Biochemist: The target is a CopY family transcriptional regulator from Lachnospiraceae, with this sequence: MKISISDSEMKVMEKIWECGEMIAVADVVTSLNKDGKTWTHQTVGTFLKRLETKGMVASSKKGKSLYYFPLLSKEEFYSKEAENFLQSKFKGSLKNFLSAFSSGKKLSEDEIKDLKDWFNDINHK

The binder is a nanobody, numbered sequentially rather than by an antibody scheme, and starts as: QLQLVESGGGLVQAGGSMRLSCAASRNIDSDVVGWHRQAPGKQRELVAKISSSGTTYADSVKGRFTISRDNTKNTVYLQMNSLKVEDTAVYYCAALDFDIYRAYWGQGTQVTVSS

Predicted structure:
Amino acid sequence: MKISISDSEMKVMEKIWECGEMIAVADVVTSLNKDGKTWTHQTVGTFLKRLETKGMVASSKKGKSLYYFPLLSKEEFYSKEAENFLQSKFKGSLKNFLSAFSSGKKLSEDEIKDLKDWFNDINHK
Amino acid sequence: QLQLVESGGGLVQAGGSMRLSCAASRNIDSDVVGWHRQAPGKQRELVAKISSSGTTYADSVKGRFTISRDNTKNTVYLQMNSLKVEDTAVYYCAALDFDIYRAYWGQGTQVTVSS
Repeated sequence: MKISISDSEMKVMEKIWECGEMIAVADVVTSLNKDGKTWTHQTVGTFLKRLETKGMVASSKKGKSLYYFPLLSKEEFYSKEAENFLQSKFKGSLKNFLSAFSSGKKLSEDEIKDLKDWFNDINHK
Repeated sequence: QLQLVESGGGLVQAGGSMRLSCAASRNIDSDVVGWHRQAPGKQRELVAKISSSGTTYADSVKGRFTISRDNTKNTVYLQMNSLKVEDTAVYYCAALDFDIYRAYWGQGTQVTVSS
């Protein structure tokens, strides 16, 4: 069974990435409450510990307060997730992925243009 | 199951150079490997990272520090040039294993930059 980041853990992680620096557990709770969550300090602390175990964040103490910071950016995380998905399901082939995706629905003209522009921007040497 | 051992720290004069090494007990080519530092009274901060997609540097060290990897020795290096007193800190190596979602840390190595 593959270990993964839960939806709740991901909501906490998003707040860590929004900060980009050290953040106290209390400030994570405050930020989540502004989004309409009603999680306690203890609940958020539990999710932060799980994220730490999973290598997403690290912690540091200052006085009695525990602070967390991200070990990788949001972009790095999703890049790695995309790489793993491609490798595990499509043998690392972007073409096979796009072929499977497009066989169910046709790409729009806007999507095709965006892909062409993107490839022109990154694959020219 | 992964052990990381930092080495290469010590005392150096401002303007000088130093190279830190992070030796791993297994191949770390697929890991995200980074150097972090913690100065006295300060919070730990990222210095540099290396992965299959490239390298990342904190703004405070860009142009002065270079992270690199020797896969034949399972070792990641941090070359530090034009050192400043503000670079004084304990430097920690971290490796992130995304196959099992786990991070590993070394014990740290002290870098002291004197004026």

What is the site like?

Structural biologist: It spans helices, strands and loops, mixing hydrophobic target residues such as Leu71 and Leu72 with charged ones such as Glu76 and Lys80. Every structure and outcome here is a computed prediction, untested by experiment.

Biochemist: The starting design is our reference until a mutant beats it. What does I100F+Y101E do in CDR3?

Structural biologist: The starting nanobody cannot be placed reliably, so Ile100 and Tyr101 have no assignable contacts. Predicted binding is reduced. The mutant's placement is also uncertain, leaving no structural explanation.

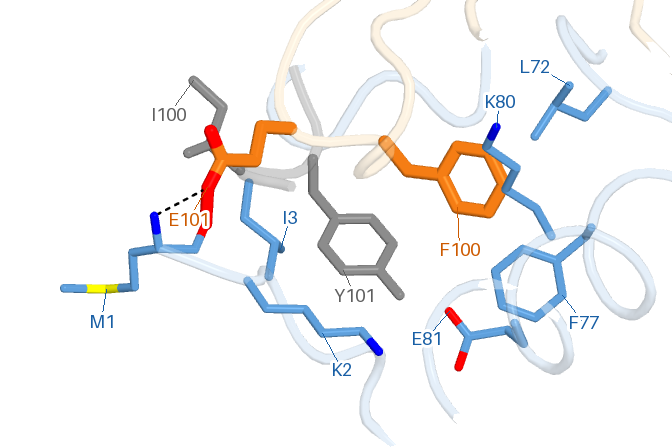
I100F+Y101E near target Ile3, Phe77 and Glu81, with old side chains gray, new ones orange and target residues blue. Each close-up shows one of several predicted models, with close polar atoms joined by dashes; a bond that most other predictions lack is treated as absent in the text.

Biochemist: And F98L, in the same loop?

Structural biologist: Phe98 likewise has no dependable contacts. Predicted binding is improved, making this the reference. Leu98 rests against target Lys80, whose long hydrocarbon stem may suit leucine better than a rigid ring.

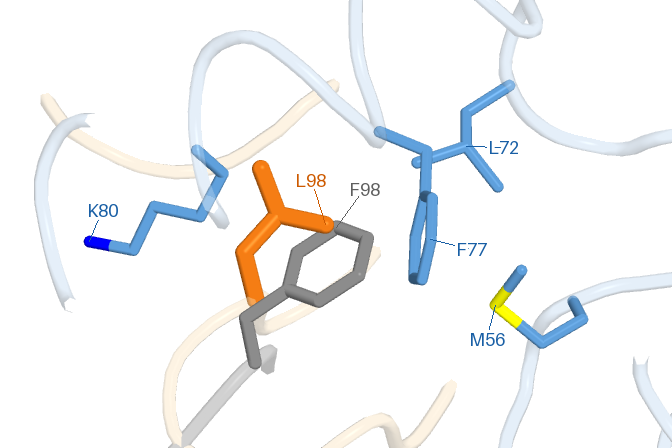
F98L with target Leu72, Phe77 and Lys80.

Biochemist: What about Y101F+A103Q, also in CDR3?

Structural biologist: Tyr101 lies against target Lys54, Met56 and Phe77 and hydrogen-bonds to Glu81, while Ala103 grazes target Gly55 and Leu71. Predicted binding is sharply reduced, and no reliable pose remains. One substitution removes a hydroxyl and the other adds polar bulk, but their effects cannot be separated here.

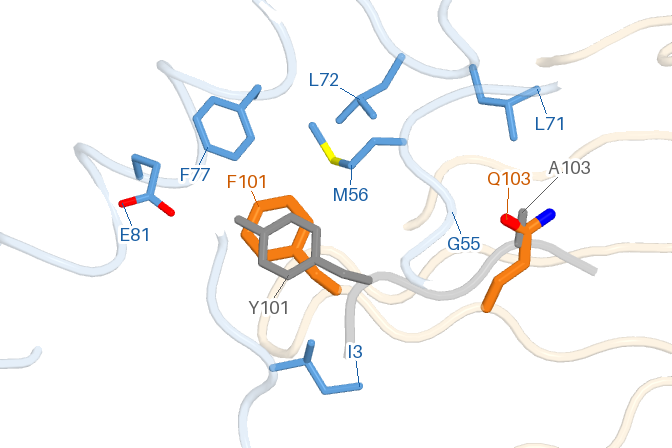
Y101F+A103Q with target Gly55, Met56, Leu71 and Glu81.

Biochemist: How does CDR3 take I100E+R102E?

Structural biologist: Ile100 only brushes target Ile3, and Arg102 skims target Lys54 and Gly55. The pair reduces predicted binding. Glu100 still brushes Ile3, binder residues 101 and 102 gain backbone hydrogen bonds to Gly55 and Lys54 respectively, and binder Val32 reaches target Leu72. These gains do not explain the decline.

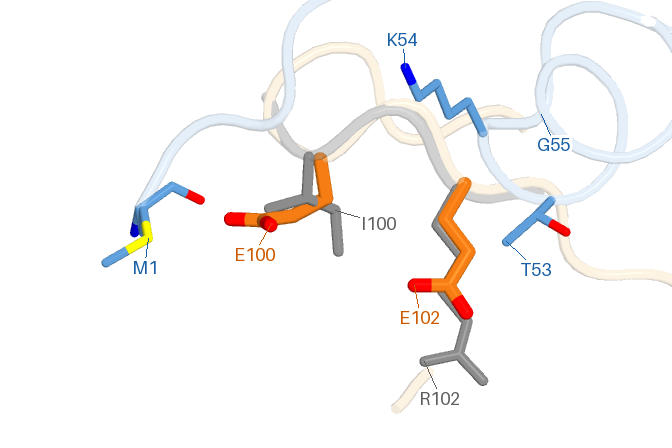
I100E+R102E with target Met1, Lys54 and Gly55.

Biochemist: What happens with L96V?

Structural biologist: Leu96, early in CDR3, contacts target Gly55 and Leu72. Predicted binding is improved, and L96V joins F98L in the reference. Val96 sits against target Leu71 instead, suggesting that a shorter hydrophobic side chain fits this loop surface better.

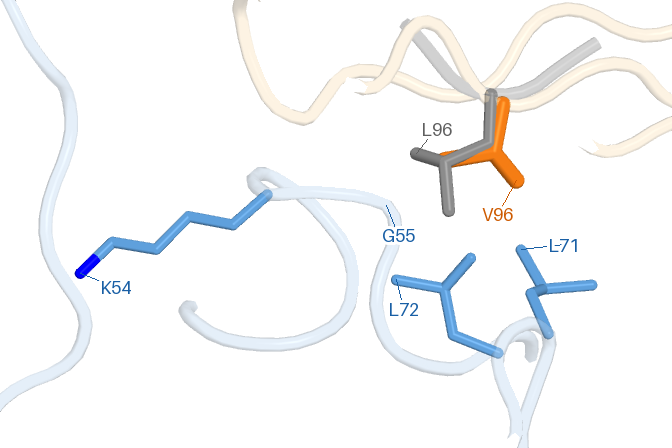
L96V with target Gly55, Leu71 and Leu72.

Biochemist: And V32Y, in CDR1?

Structural biologist: Val32 leans on target Glu76. With tyrosine, predicted binding is reduced. The nanobody adopts a different pose, with Tyr32 against target Ala58, perhaps because the ring is too large for the original position.

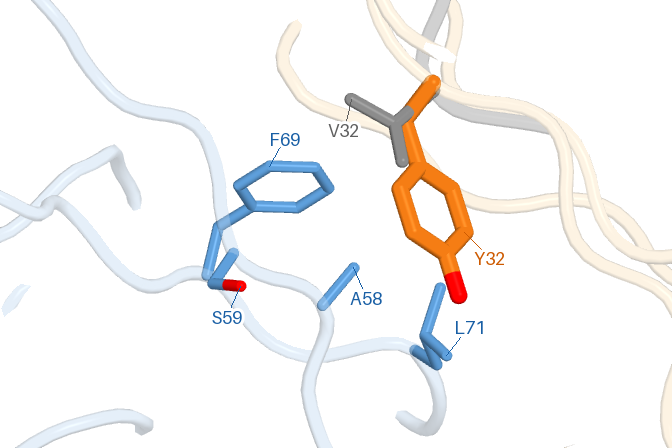
V32Y with target Ala58, Phe69 and Leu71, the old binder laid onto the new pose.

Biochemist: What does L98D do?

Structural biologist: Leu98 lies against target Lys80. Predicted binding is greatly reduced. Asp98 forms a salt bridge with that lysine, and the backbone of binder Ser30 hydrogen-bonds to it too. However, binder Asp99 loses its own bridge to Lys80, and Tyr101 leaves target Met56. The new carboxylate probably displaces an existing partner while sacrificing hydrophobic contact.

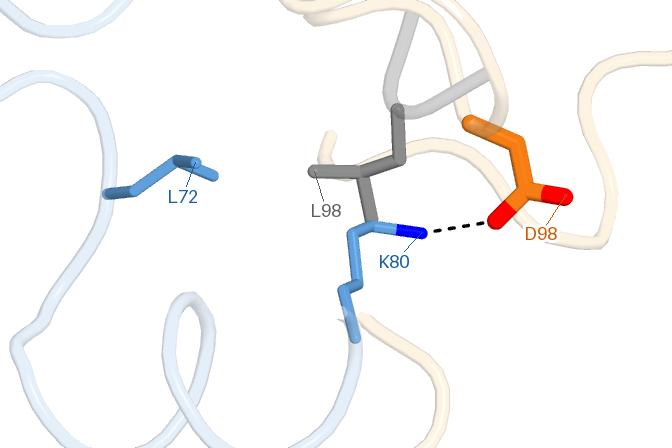
L98D with target Leu72 and Lys80.

Biochemist: How about V32K?

Structural biologist: Val32 touches the target's acidic Glu76. The substitution strongly reduces predicted binding. Lys32 makes a salt bridge to Glu76, contacts target Leu72 and hydrogen-bonds to the Leu71 backbone, while binder Arg102 gains a backbone bond with target Lys54. But binder Ser51 stops packing against Glu76. That loss, or the cost of burying a charge, may outweigh the gains.

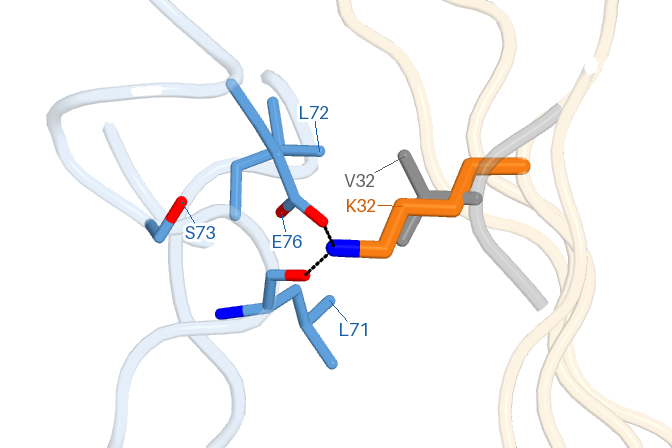
V32K with target Leu71, Leu72 and Glu76.

Biochemist: And V96Y?

Structural biologist: Val96 rests on target Leu71. Predicted binding is reduced by a wide margin. Tyr96 gives up that contact and merely grazes target Gly55 and Leu72. With valine also beating leucine, space here seems limited.

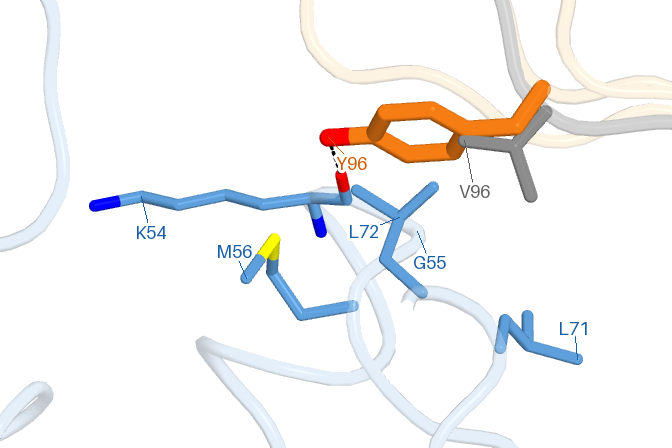
V96Y with target Gly55, Leu71 and Leu72.

Biochemist: What about V32I+S53L, spanning CDR1 and CDR2?

Structural biologist: Val32 contacts target Glu76, while Ser53 hardly reaches target Glu75 and Glu76. Together the substitutions improve predicted binding, and both enter the reference. Ile32 keeps Glu76 and adds target Leu72, and Leu53 covers Glu75, Glu76 and Ser79 on the target helix. Binder Tyr101 and Ala103 also settle against target Ile5 and Gly55 respectively. Broader packing is the likely reason, though neither substitution can be credited alone.

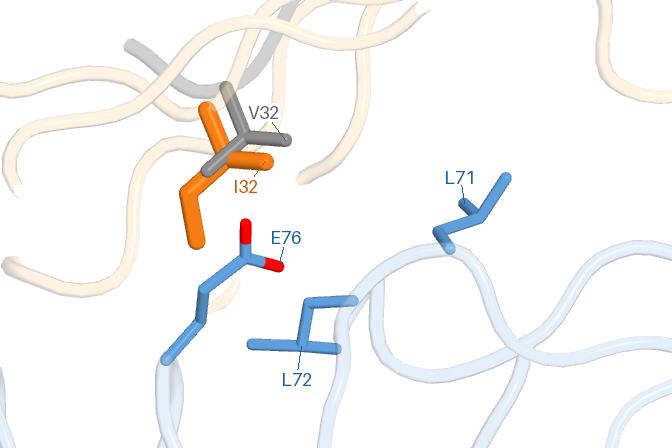
V32I with target Leu71, Leu72 and Glu76.

Biochemist: What comes of S30T in CDR1?

Structural biologist: Ser30 has no consistent contact with the target. Predicted binding is essentially unchanged. Thr30 has none either, so its extra methyl probably goes unused.

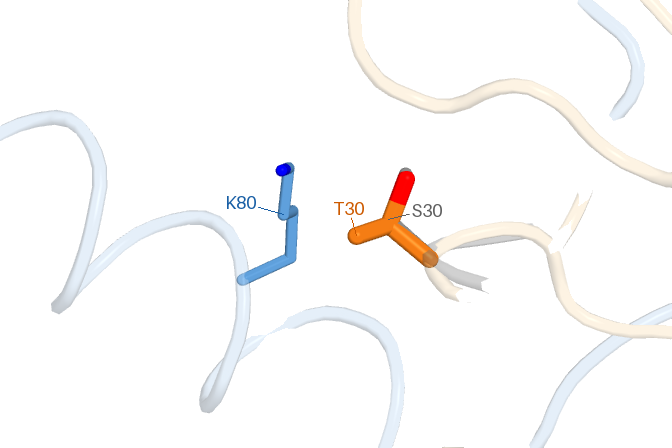
S30T with target Lys80.

Biochemist: And K49R in CDR2?

Structural biologist: Lys49 lies against target Glu76 and forms a salt bridge with it. Predicted binding holds about steady. Arg49 keeps the bridge and packs against target Leu72, while binder Tyr101 trades target Met56 and Phe77 for Ser4. Either positive side chain appears to serve.

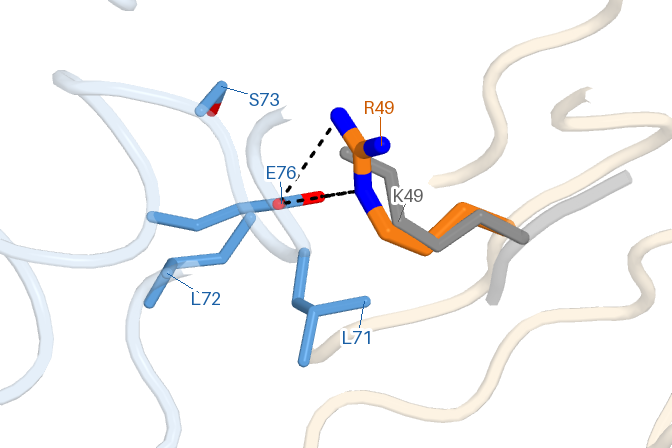
K49R with target Leu72 and Glu76.

Biochemist: Back in CDR3, what does R102S do?

Structural biologist: Arg102 skims target Thr53, Lys54 and Gly55. There is little change in predicted binding. Ser102 still brushes the latter two, suggesting that the long charged side chain contributes little.

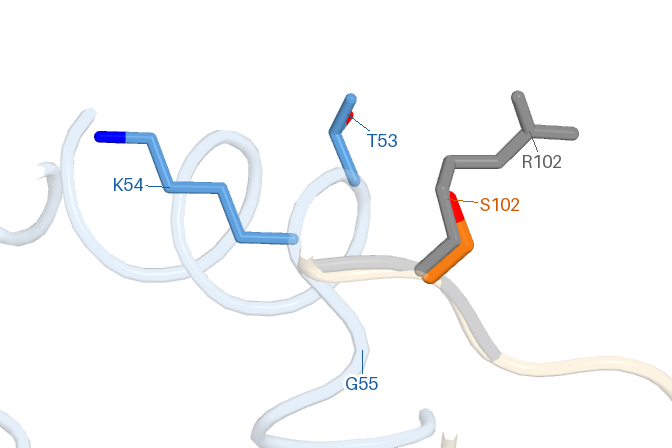
R102S with target Thr53, Lys54 and Gly55.

Biochemist: How does S30E fare?

Structural biologist: The reference's Ser30 lacks a stable target partner. Predicted binding stays about level. Glu30 forms a salt bridge with target Lys80 but also approaches target Glu83, so attraction and repulsion may cancel.

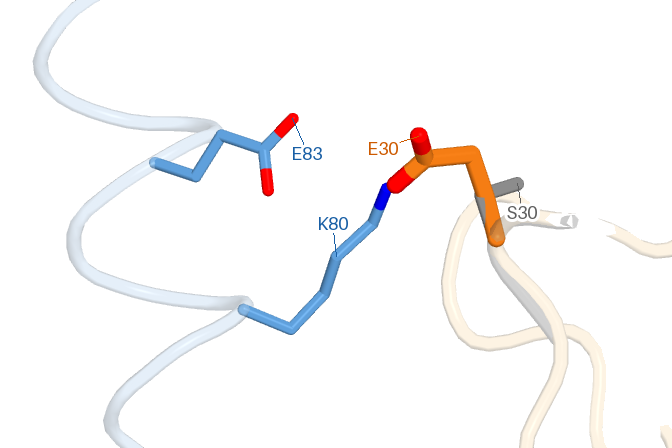
S30E with target Lys80 and Glu83.

Biochemist: And R102Q?

Structural biologist: Arg102 makes only glancing contact with target residues 53 to 55. Predicted binding is effectively unchanged. Gln102 grazes Lys54 and Gly55 as serine does, consistent with a tolerant position at the rim.

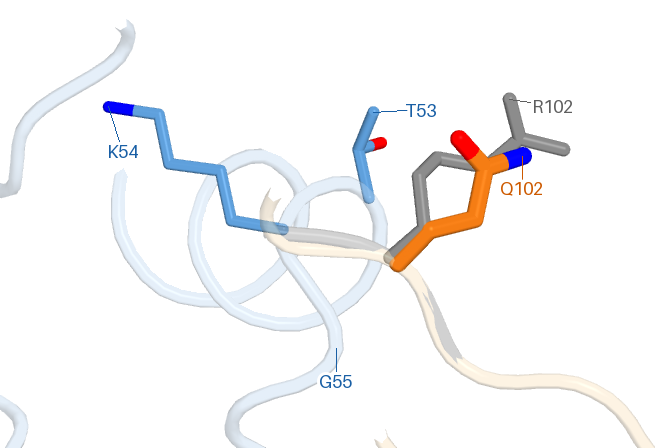
R102Q with target Thr53, Lys54 and Gly55.

Biochemist: What about Y101W?

Structural biologist: Tyr101 now contacts target Ile3, Ile5, Lys54, Met56 and Phe77, and hydrogen-bonds to Glu81. Predicted binding is much the same. Trp101 exchanges Ile5 and the hydrogen bond for target Leu72 and Lys80, while binder Leu98 loses its packing against Leu72 and binder Ala103 against Gly55. The gains may offset the losses.

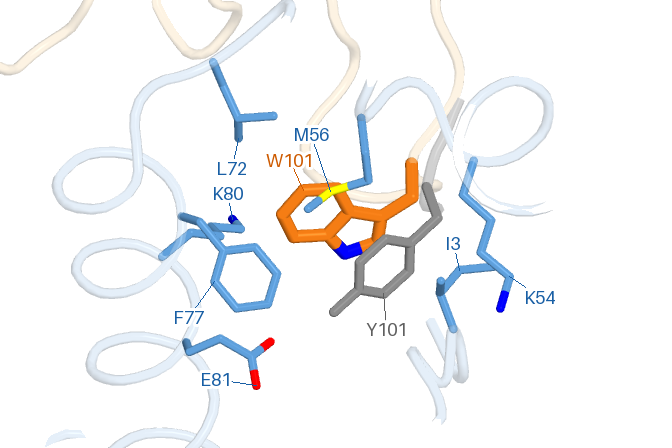
Y101W with target Met56, Leu72, Phe77 and Lys80.

Biochemist: And Y101N?

Structural biologist: This removes the ring from that largely hydrophobic patch, along with its bond to target Glu81. Predicted binding is about unchanged. Asn101 contacts target Lys2 and Lys54 and hydrogen-bonds to the Ile3 backbone. Binder Arg44 and Leu98 gain backbone hydrogen bonds to target Ser60 and Lys2 respectively, though it is unclear whether any compensation is needed.

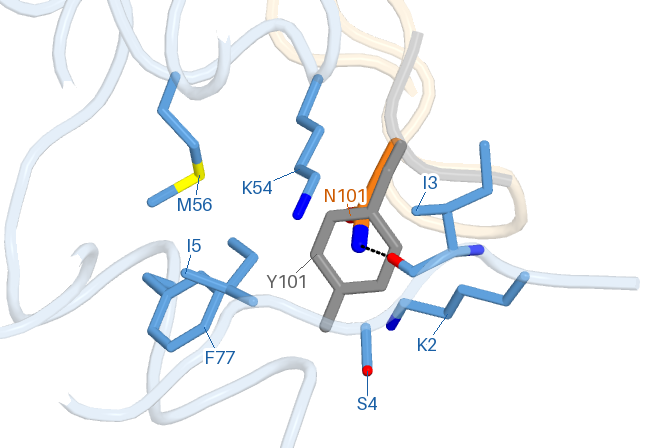
Y101N with target Lys2, Ile3 and Lys54.

Biochemist: What does S51N do in CDR2?

Structural biologist: Ser51 nestles against target Glu76 and hydrogen-bonds to it. Here predicted binding is reduced. Asn51 keeps the bond but not the packing, and binder Leu53 loses its hold on target Glu75, Glu76 and Ser79. The larger side chain may push CDR2 off the helix.

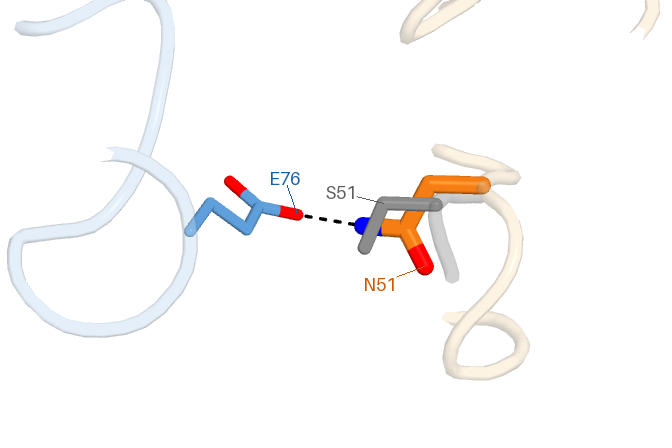
S51N with target Glu76.

Biochemist: And Y101S?

Structural biologist: Tyr101 spans the target patch around Met56 and Phe77 and bonds to Glu81. Predicted binding hardly moves. Ser101 retains only target Lys54, and binder Ala103 loses its packing against target Gly55. The contacts do not explain this tolerance, but the ring and its hydrogen bond appear dispensable. That casts suspicion on A103Q in the earlier pair, although the reference differs and that substitution is never isolated.

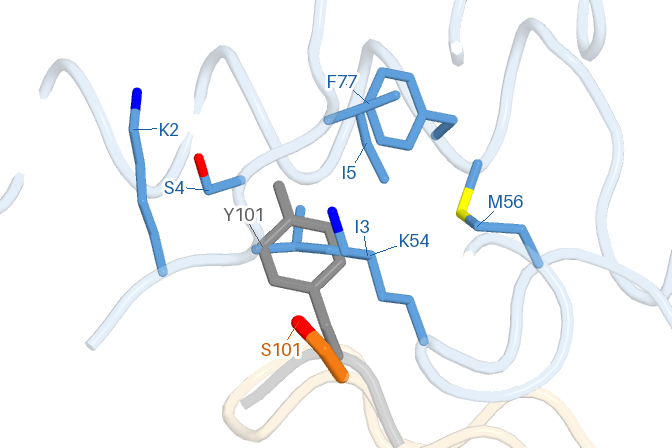
Y101S with target Lys54, Met56 and Phe77.

Biochemist: Which design ranks highest overall?

Structural biologist: The one carrying V32I+S53L+L96V+F98L. Its predicted binding is greatly improved over the start, with moderate confidence in the modelled interface. Its sequence is: QLQLVESGGGLVQAGGSMRLSCAASRNIDSDIVGWHRQAPGKQRELVAKISSLGTTYADSVKGRFTISRDNTKNTVYLQMNSLKVEDTAVYYCAAVDLDIYRAYWGQGTQVTVSS

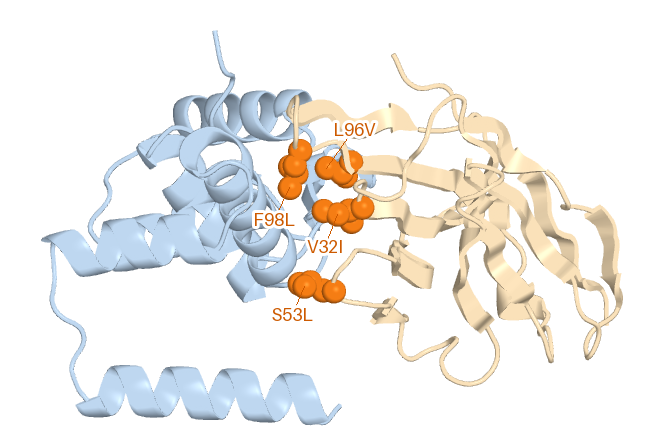
The final complex, with the target pale blue, the binder pale orange and side chains that differ from the start as orange spheres.

Biochemist: So what does this target want from a binder?

Structural biologist: The predictions favor aliphatic side chains of fitting size: Val96 on target Leu71, Leu98 on target Leu72 and Lys80, and, judged as a pair, Ile32 and Leu53 around target Glu76. That glutamate also takes a hydrogen bond from the binder's small Ser51 and a salt bridge from lysine or arginine at 49, while binder Asp99 pairs with Lys80. In the framework, His36 meets target Phe69, Gln43 meets target Met22 and Lys62, and Trp105 meets target Leu71, though no mutant probes these three or Asp99.

Binder positions 30, 101 and 102 tolerate several single substitutions. The predictions disfavor tyrosine at 32 or 96, asparagine at 51, and the paired CDR3 substitutions discussed. They also argue against lysine at 32 or aspartate at 98, where hydrophobic packing seems worth more than a new salt bridge.